The starting design was a 63-residue minibinder with three helices, set against a carboxymuconolactone decarboxylase family protein from Gammaproteobacteria.

Target sequence: MSRRAVLADPPNTTPEEPTMSHVSAPGFVDVIRARQPEVGDAVARLFEAAFAPGELPLKIKLLIALAIDAAGRHPNGCLHIADMAREAGATERELDETLAVIAALCGTGGLATASGVFPQLRGAGFGGL

Starting binder sequence: SLSPEQLRAIYRLLKRIFESLGEANGVDADEYMEAYLELLREHFGEEEREVADALEKIWEEER

A model of the two together, with the target as the first chain:
């Protein structure tokens, strides 16, 4: 089993983000891989490439992913992506701004989906997420 | 439909983010809140209109 995502990184190496990233392939990739291993591996490599730091830093790619999961009503995804975004250096103000975009474009349903961004709200009645 | 507890959580999120935007832009967070409630009423469907009305009641009680 590939345990790609959650190992604690050494704090001071450059470039930490590509090699010790906590960004793992979404769970649906594991379902694909179980049924069609070569397809699942190719999709996993696509996700790794999409989230690799490049012209956009990893934290920006993760803030984009947060907004996408909020729009898609994936609260568990929002919670995990928020944790990863902070580890990649996203500030509380950057998260506030991201949630403002979500609220403006997705309404309160999208904003509620993203409520796990703040640990104080992770039990506030949005399905116990 | 949202419970009262869920509505209060949404309200706290909105207040937090509008206070953050207001601090950055020199704008009263209440201006953003008012504009947002109108956005919910005018752009999203009937369910969001009902949410906007409920949020406005919470906002009136807390200001």
């Amino acid at each position: 089993m590939s345990r790609r995502a959650v190992l604690a990184d050494p704090p001071n190496t450059t470039p930490e983000e590509p090699t010790m990233s906590h960004v793992s392939a979404p769970g649906f990739v594991d379902v694909i891989r179980a049924r069609q291993p070569e397809v699942g591996d190719a999709v996993a490599r696509l996700f790794e490439a999409a989230f690799a730091p490049g012209e956009l830093p990893l934290k920006i790619k993760l803030l984009i992913a947060l907004a996408i999961d909020a729009a898609g009503r994936h609260p568990n995804g929002c919670l995990h992506i928020a944790d990863m975004a902070r580890e990649a250096g996203a500030t509380e103000r950057e998260l506030d701004e991201t949630l403002a975009v979500i609220a403006a474009l997705c309404g309160t349903g999208g904003l509620a989906t993203a409520s796990g961004v703040f640990p104080q709200l992770r039990g506030a009645g949005f399905g116990g997420l | 439909s949202l419970s009262p507890e869920q509505l209060r959580a949404i309200y706290r999120l909105l207040k937090r983010i509008f206070e953050s935007l207001g601090e950055a832009n020199g704008v009263d967070a209440d201006e953003y809140m008012e504009a947002y409630l109108e956005l919910l009423r005018e752009h999203f469907g009937e369910e969001e209109r009902e949410v906007a009305d409920a949020l406005e009641k919470i906002w009136e009680e807390e200001r």

The binder's first helix lay along a largely hydrophobic surface, from the target's F126 past L111 and A100 to the acidic E92 and D96. Its other helices and the loop between them met the target's stretch from A103 to G109.

All structures and binding effects described here were predicted computationally, not measured in a laboratory. Each design added substitutions to the running best, initially the starting design, and was compared with it.

## Design 1: L21F and L39I

Binder residues L21 and L39, in the first and second helices, rested against the target's A100 and A104, respectively. With L21F and L39I, predicted binding was reduced. The binder could not be placed reliably, leaving no contacts to interpret. A bulky ring or a branch next to the backbone may fit these alanines less well than leucine.

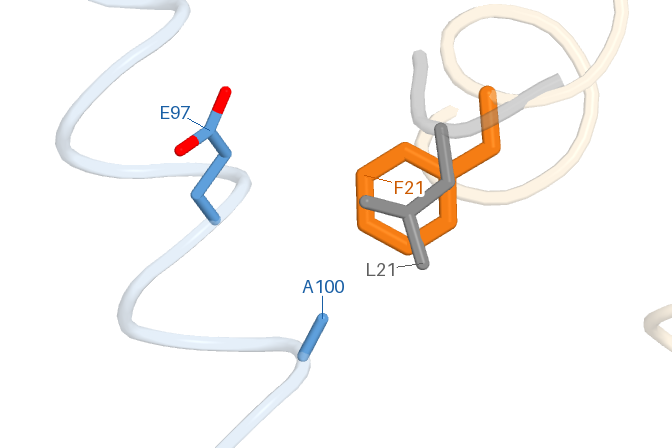
L21F near target E97 and A100, with the old side chain gray, the new one orange and target residues blue. Each close-up shows one of several predicted models, with close polar atoms joined by dashes; the description keeps to bonds found in a majority of the models.

## Design 2: Q6E and L40S

In the first helix, Q6 hydrogen-bonded to the backbone of target G125 and touched F126; in the second, L40 lay against target T108. Q6E with L40S was predicted to be harmful, and no dependable pose emerged. Glutamate lacks glutamine's hydrogen-bond donor and serine lacks leucine's hydrophobic bulk, so either could have mattered.

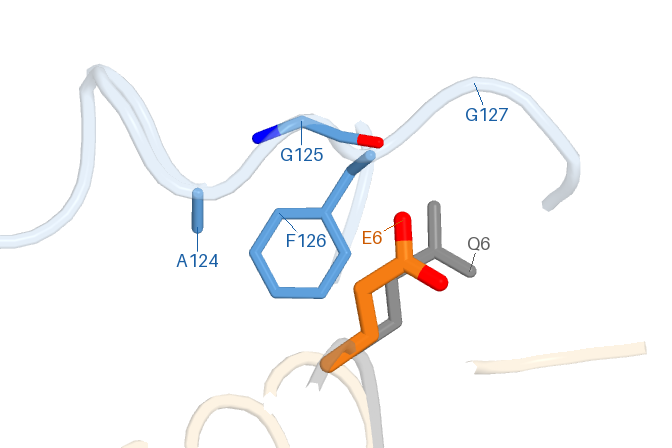
Q6E beside target A124, G125 and F126.

## Design 3: I10L and F44G

The first helix's I10 contacted target T108, A112 and F126, while the loop residue F44 covered target L105, C106 and G107. The modelled interface deteriorated with I10L and F44G. L10 now met target T108 and L111, G44 made no lasting contact, and binder L39 left target A104. Removing the ring plausibly loosened this side of the interface.

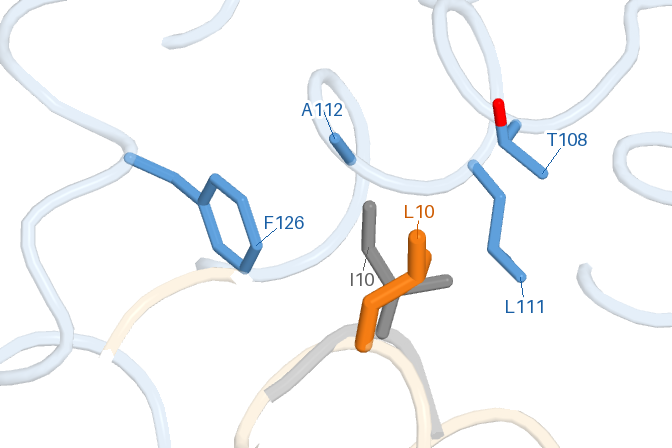
I10L among target T108, L111, A112 and F126.

## Design 4: R12E and F44I

R12E reversed a first-helix charge that had no regular partner on the target, and F44I replaced the ring over target L105 to G107. Computed binding went down sharply, leaving the pose uncertain. Isoleucine may be a poor stand-in for a flat ring, although the added negative charge could also have contributed.

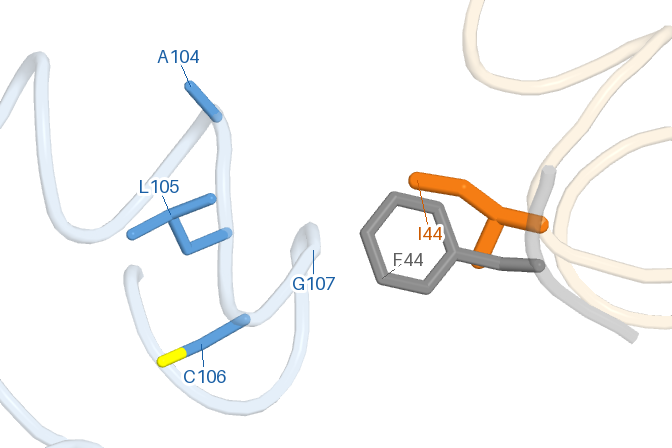
F44I beside target A104 to G107.

## Design 5: A9R and L14I

Both substitutions fell in the first helix, where A9 touched target F126 and L14 touched target L111. The pair was predicted to be damaging. I14 kept its partner, but R9 reached to target S115 and L129, and binder Q6 lost its hydrogen bond to target G125. The long arginine may have disturbed the fit near that target loop.

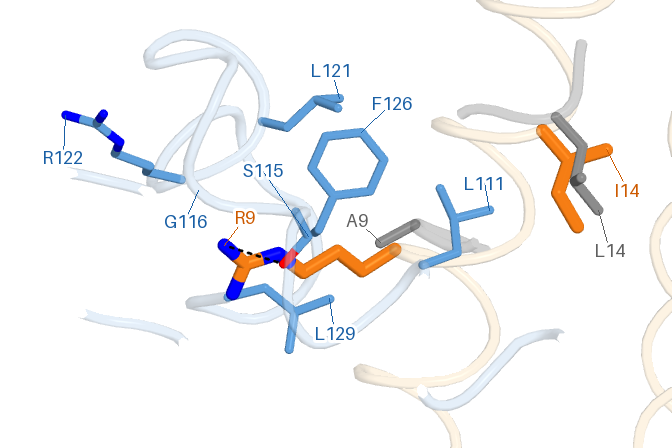
A9R and L14I with target L111, S115, F126 and L129.

## Design 6: S20N and Y36H

S20, in the first helix, hydrogen-bonded to target D96, and Y36, in the second, to the backbone of target A103. Under S20N and Y36H, predicted binding was reduced. N20 preserved its bond, whereas H36 touched A103 without one, and binder L40 came away from target T108. Histidine probably could not reach as far as the tyrosine hydroxyl.

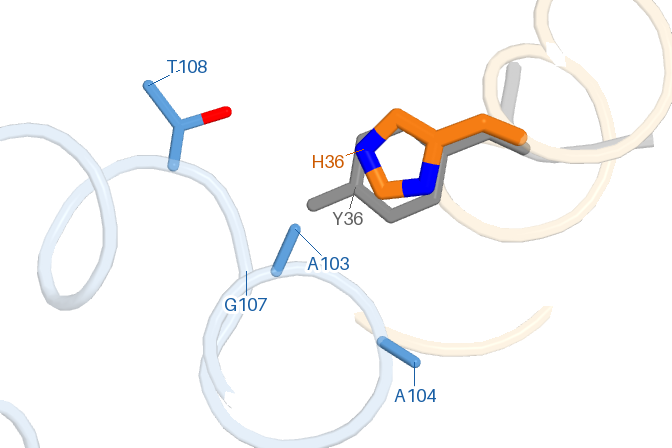
Y36H near target A103, A104, G107 and T108.

## Design 7: S20T and D28S

S20T altered the hydrogen-bond partner of target D96, and D28S changed a loop residue with no persistent target contact. The modelled interface improved, and both substitutions entered the running best. T20 held the bond to D96 and also leaned against target R93, while S28 stayed clear. Threonine's extra methyl may add packing without sacrificing the hydroxyl, though removing the aspartate's charge might also have helped.

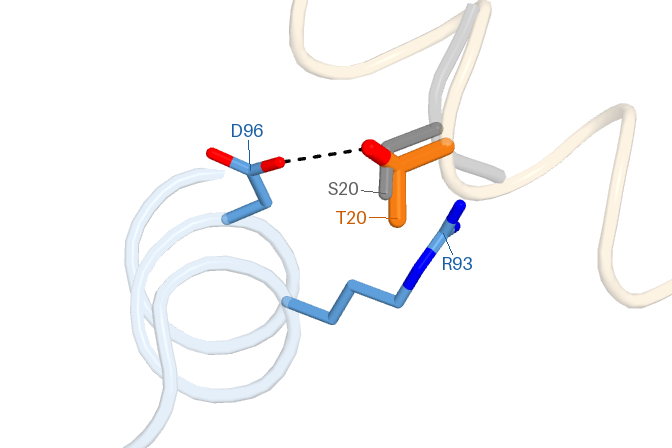
S20T with target R93 and D96.

## Design 8: R16V and E48Q

The first helix's R16 formed salt bridges with target E92 and D96 and touched F118. The third helix's E48 hydrogen-bonded to the target's T108 side chain and the backbone of T108 and G109. Computed binding fell with R16V and E48Q. V16 only grazed the target, and Q48 bonded to T108 alone. Both lost charges had seemed well placed, one facing acids and the other backbone amides.

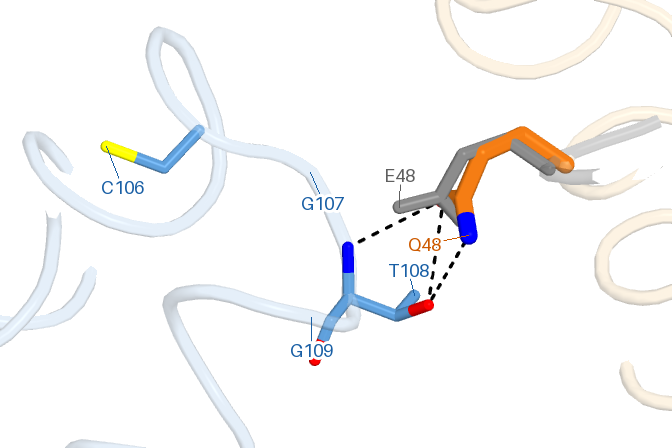
E48Q beside target C106 to G109.

## Design 9: Y36H and E48Q

Y36H and E48Q together replaced the side chains bonded to the backbone of target A103, T108 and G109. The combination was predicted to be severely damaging, and no trustworthy pose was found. Each had cost a backbone hydrogen bond earlier, so weakening both anchors at once may have left this region poorly secured.

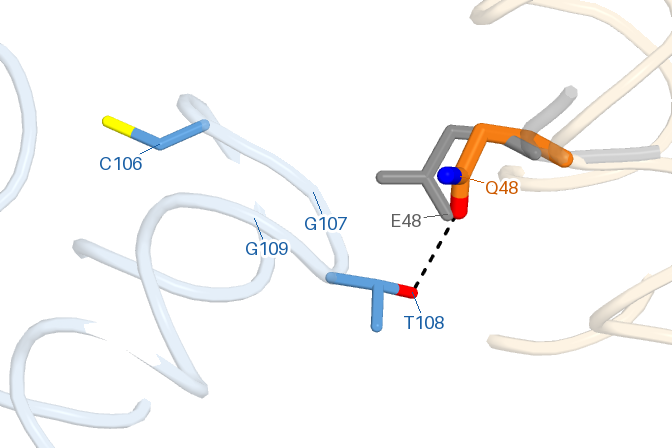
E48Q with target G107, T108 and G109.

## Design 10: L2Y and H43N

Neither L2, near the binder's N-terminus, nor H43, in the second helix, engaged the target consistently. L2Y with H43N was predicted to be advantageous and was carried forward. Y2 lay against target T108 and F126 and hydrogen-bonded to the T108 side chain and the T108 and G109 backbone, while binder E48 gave up its G109 bond. N43 remained out of contact, making tyrosine's ring and hydroxyl the likelier source of the gain.

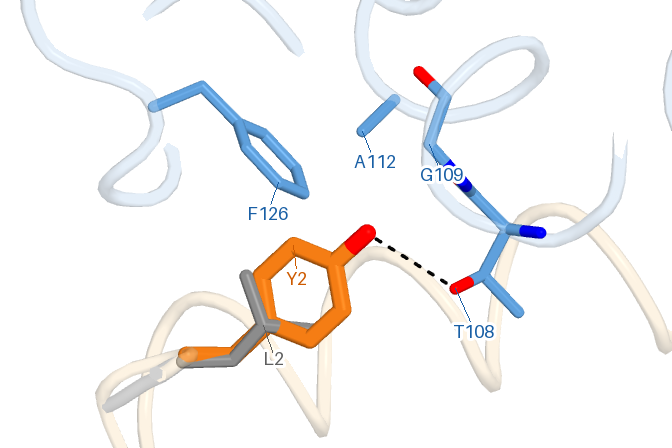
L2Y with target T108, G109, A112 and F126.

## Design 11: V27P and E48D

V27P changed a loop residue that did not engage the target, and E48D shortened the acid bonded to target T108. Predicted binding was reduced. P27 made no contact, D48 bonded only to the T108 side chain, and binder Y2 lost several interactions with target T108 and G109. Charge alone appeared insufficient without glutamate's reach.

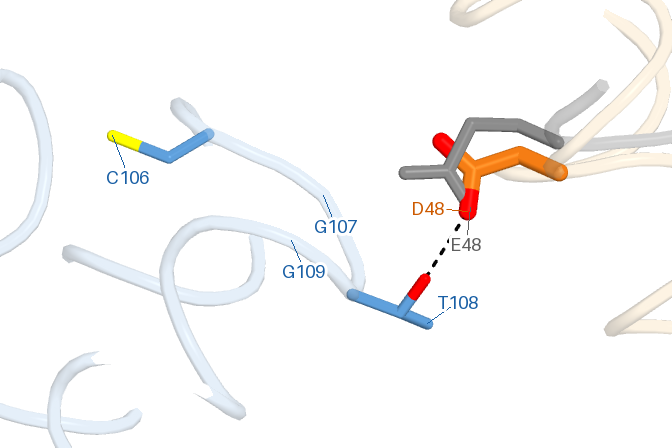
E48D beside target C106 to G109.

## Design 12: A9S and L13M

In the first helix, A9 touched target F126, and L13 nestled among target L111, S115, F118 and L121. With A9S and L13M, computed binding went up, giving a new running best. Both positions kept their partners. Elsewhere, binder Q6 gained a hydrogen bond to the backbone of target A124, Y2 reached target A112, and E48 again met target G107. Flexible methionine may have let the helix settle, but the serine's share is unknown.

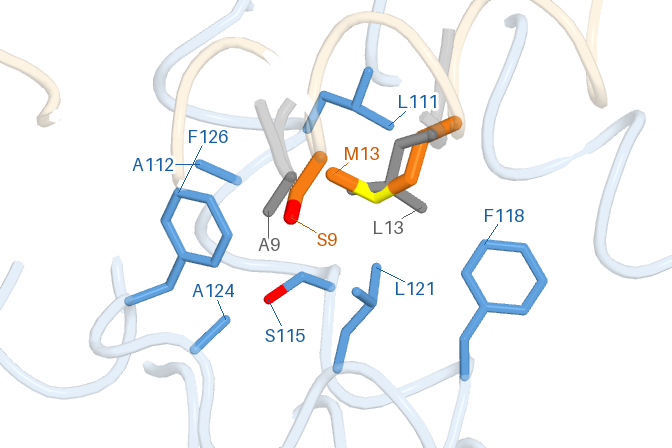
L13M and A9S with target L111, S115, F118, L121 and F126.

## Design 13: M13E and E48L

M13E put an acid into the hydrophobic patch around target L111 and F118, while E48L replaced the hydrogen-bond partner of target T108 and G109. The modelled interface deteriorated greatly, with no reliable placement of the binder. Burying a charge is usually costly, as is covering backbone amides with a side chain that cannot bond to them.

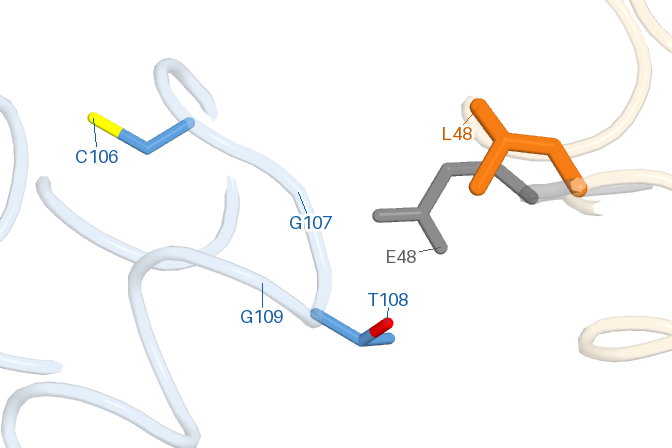
E48L, overlaid on the earlier design's pose, with target C106 to G109.

## Design 14: L14N and E48D

L14N replaced the leucine against target L111, and E48D again shortened the acid at target T108 and G109. These were predicted to be very harmful. N14 merely brushed target A103 and L111, D48 bonded to T108 but not G109, and binder Y2 lost its hold on T108. A polar residue on the hydrophobic face probably compounded the shorter reach.

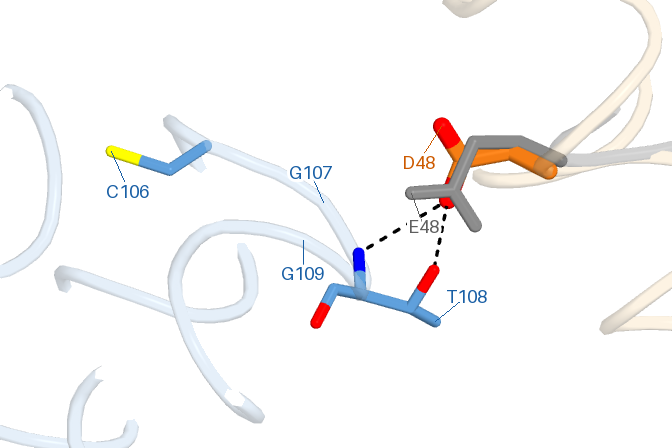
E48D with target G107, T108 and G109.

## Design 15: M13L and L14A

M13L restored the original leucine in the patch around target F118, and L14A trimmed the neighbor resting on target L111. Predicted binding was greatly reduced. L13 retained methionine's partners and added target L99, but A14 scarcely reached L111, and the binder's Y2 and Q6 lost interactions. Since L13 had served in earlier running bests, lost bulk at position 14 was the stronger suspect.

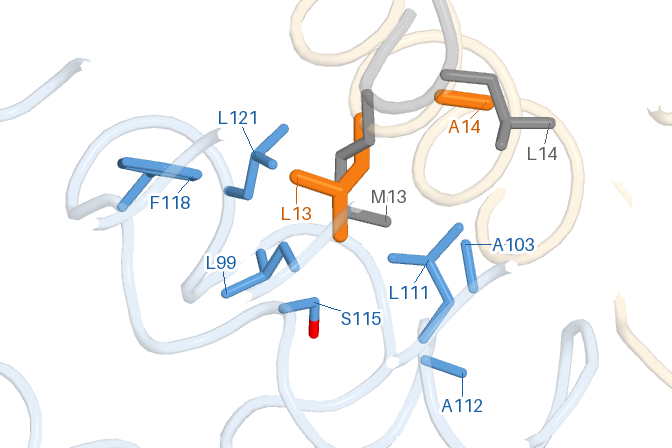
M13L and L14A with target L99, L111, F118 and L121.

## Design 16: Y2H and S9L

Y2 spanned target T108, G109, A112 and F126, and S9 also touched F126. Computed binding dropped with Y2H and S9L. H2 held only T108, without backbone bonds; L9 added contact with target A124, but binder Q6 lost its bond there. Histidine was probably too short, and leucine may have crowded the target loop.

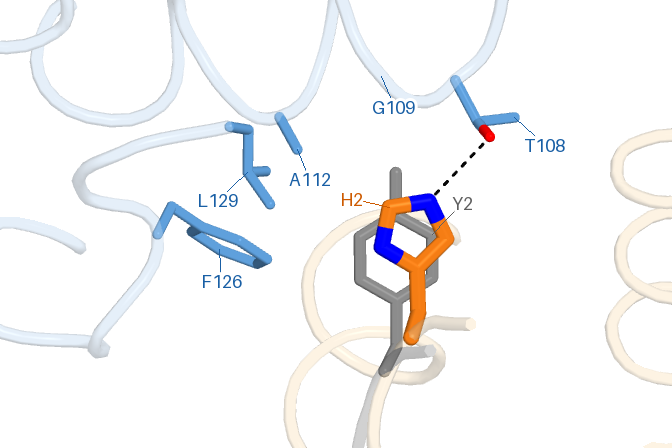
Y2H with target T108, G109, A112 and F126.

## Design 17: F44G and E48D

F44G removed the ring over target L105 to G107, and E48D shortened the acid at the adjacent T108 and G109. The modelled interface deteriorated markedly. Neither new residue maintained contact, and binder L39 again left target A104. Aspartate had still reached T108 when F44 was present, suggesting that the ring helped hold this region in place.

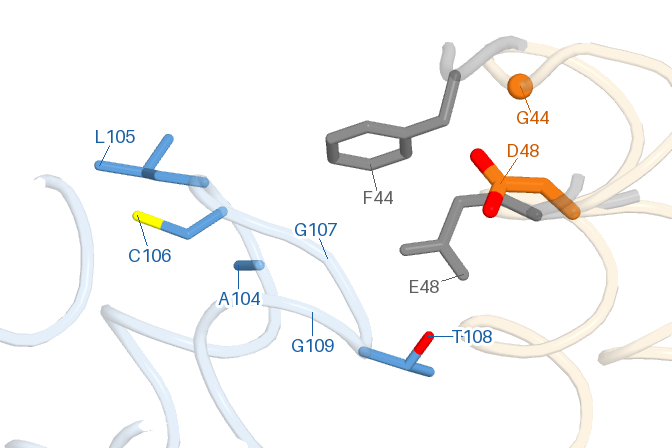
E48D and F44G along target A104 to G109.

## Design 18: Y2L and F44Q

Y2L and F44Q replaced the aromatic residues at target T108 and F126 and at target L105 to G107, respectively. They were predicted to be highly damaging. Both new side chains were disengaged, binder Q6 lost its backbone bonds, and L39 parted from target A104. Leucine cannot supply tyrosine's hydrogen bonds, and glutamine presumably lacked the broad nonpolar face needed at position 44.

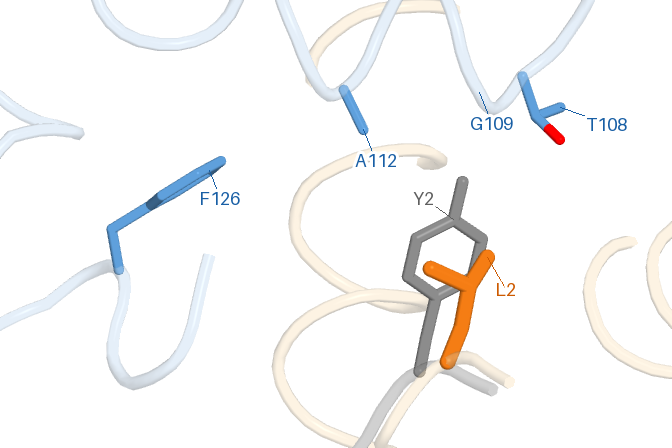
Y2L with target T108, G109, A112 and F126.

## Design 19: Q6H and Y36R

Q6 hydrogen-bonded to the backbone of target A124 and G125, and Y36 to that of target A103. With Q6H and Y36R, computed binding went down steeply. R36 bonded to the backbone of both A103 and target C106, but H6 only touched target F126, and binder Y2 lost its bonds to target T108. Arginine's extra bond apparently could not offset these losses.

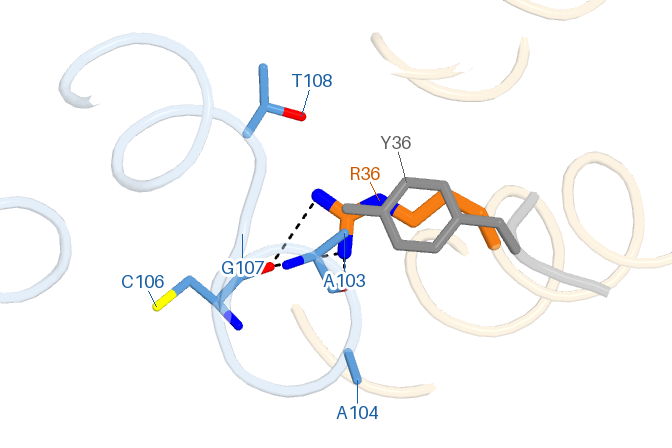
Y36R near target A103, A104, C106 and T108.

## What the predictions favor

The overall best was design 12, carrying L2Y, A9S, L13M, S20T, D28S and H43N. Its interface was modelled with confidence, and its predicted binding was much improved over the start.

Final binder sequence: SYSPEQLRSIYRMLKRIFETLGEANGVSADEYMEAYLELLRENFGEEEREVADALEKIWEEER

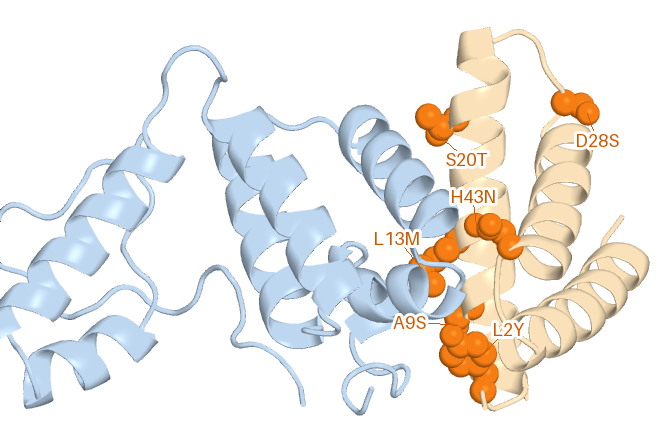
The final complex, with the target pale blue, the binder pale orange and side chains differing from the start as orange spheres.

Because substitutions came in pairs, single-position preferences remain inferences. The predictions favor a hydrophobic first-helix face, with I10, M13, L14, I17 and L21 covering the target's A100, L111, F118 and nearby residues, and a small residue at position 9. At the polar end, they favor binder R16 against target E92 and D96, and T20 against D96 and R93; binder E23 also formed a salt bridge with R93.

Exposed target backbone appears to want side chains with the right reach and hydrogen-bonding groups: the binder's Y2 and E48 at target T108 and G109, Q6 at target A124 and G125, and Y36 at target A103. Binder F44 supplies a flat ring over target L105 to G107, supported by L39 and L40.

The predictions argue against shortening these anchors, replacing F44, enlarging position 9 much beyond serine, or putting charged, polar or undersized residues at positions 13 and 14.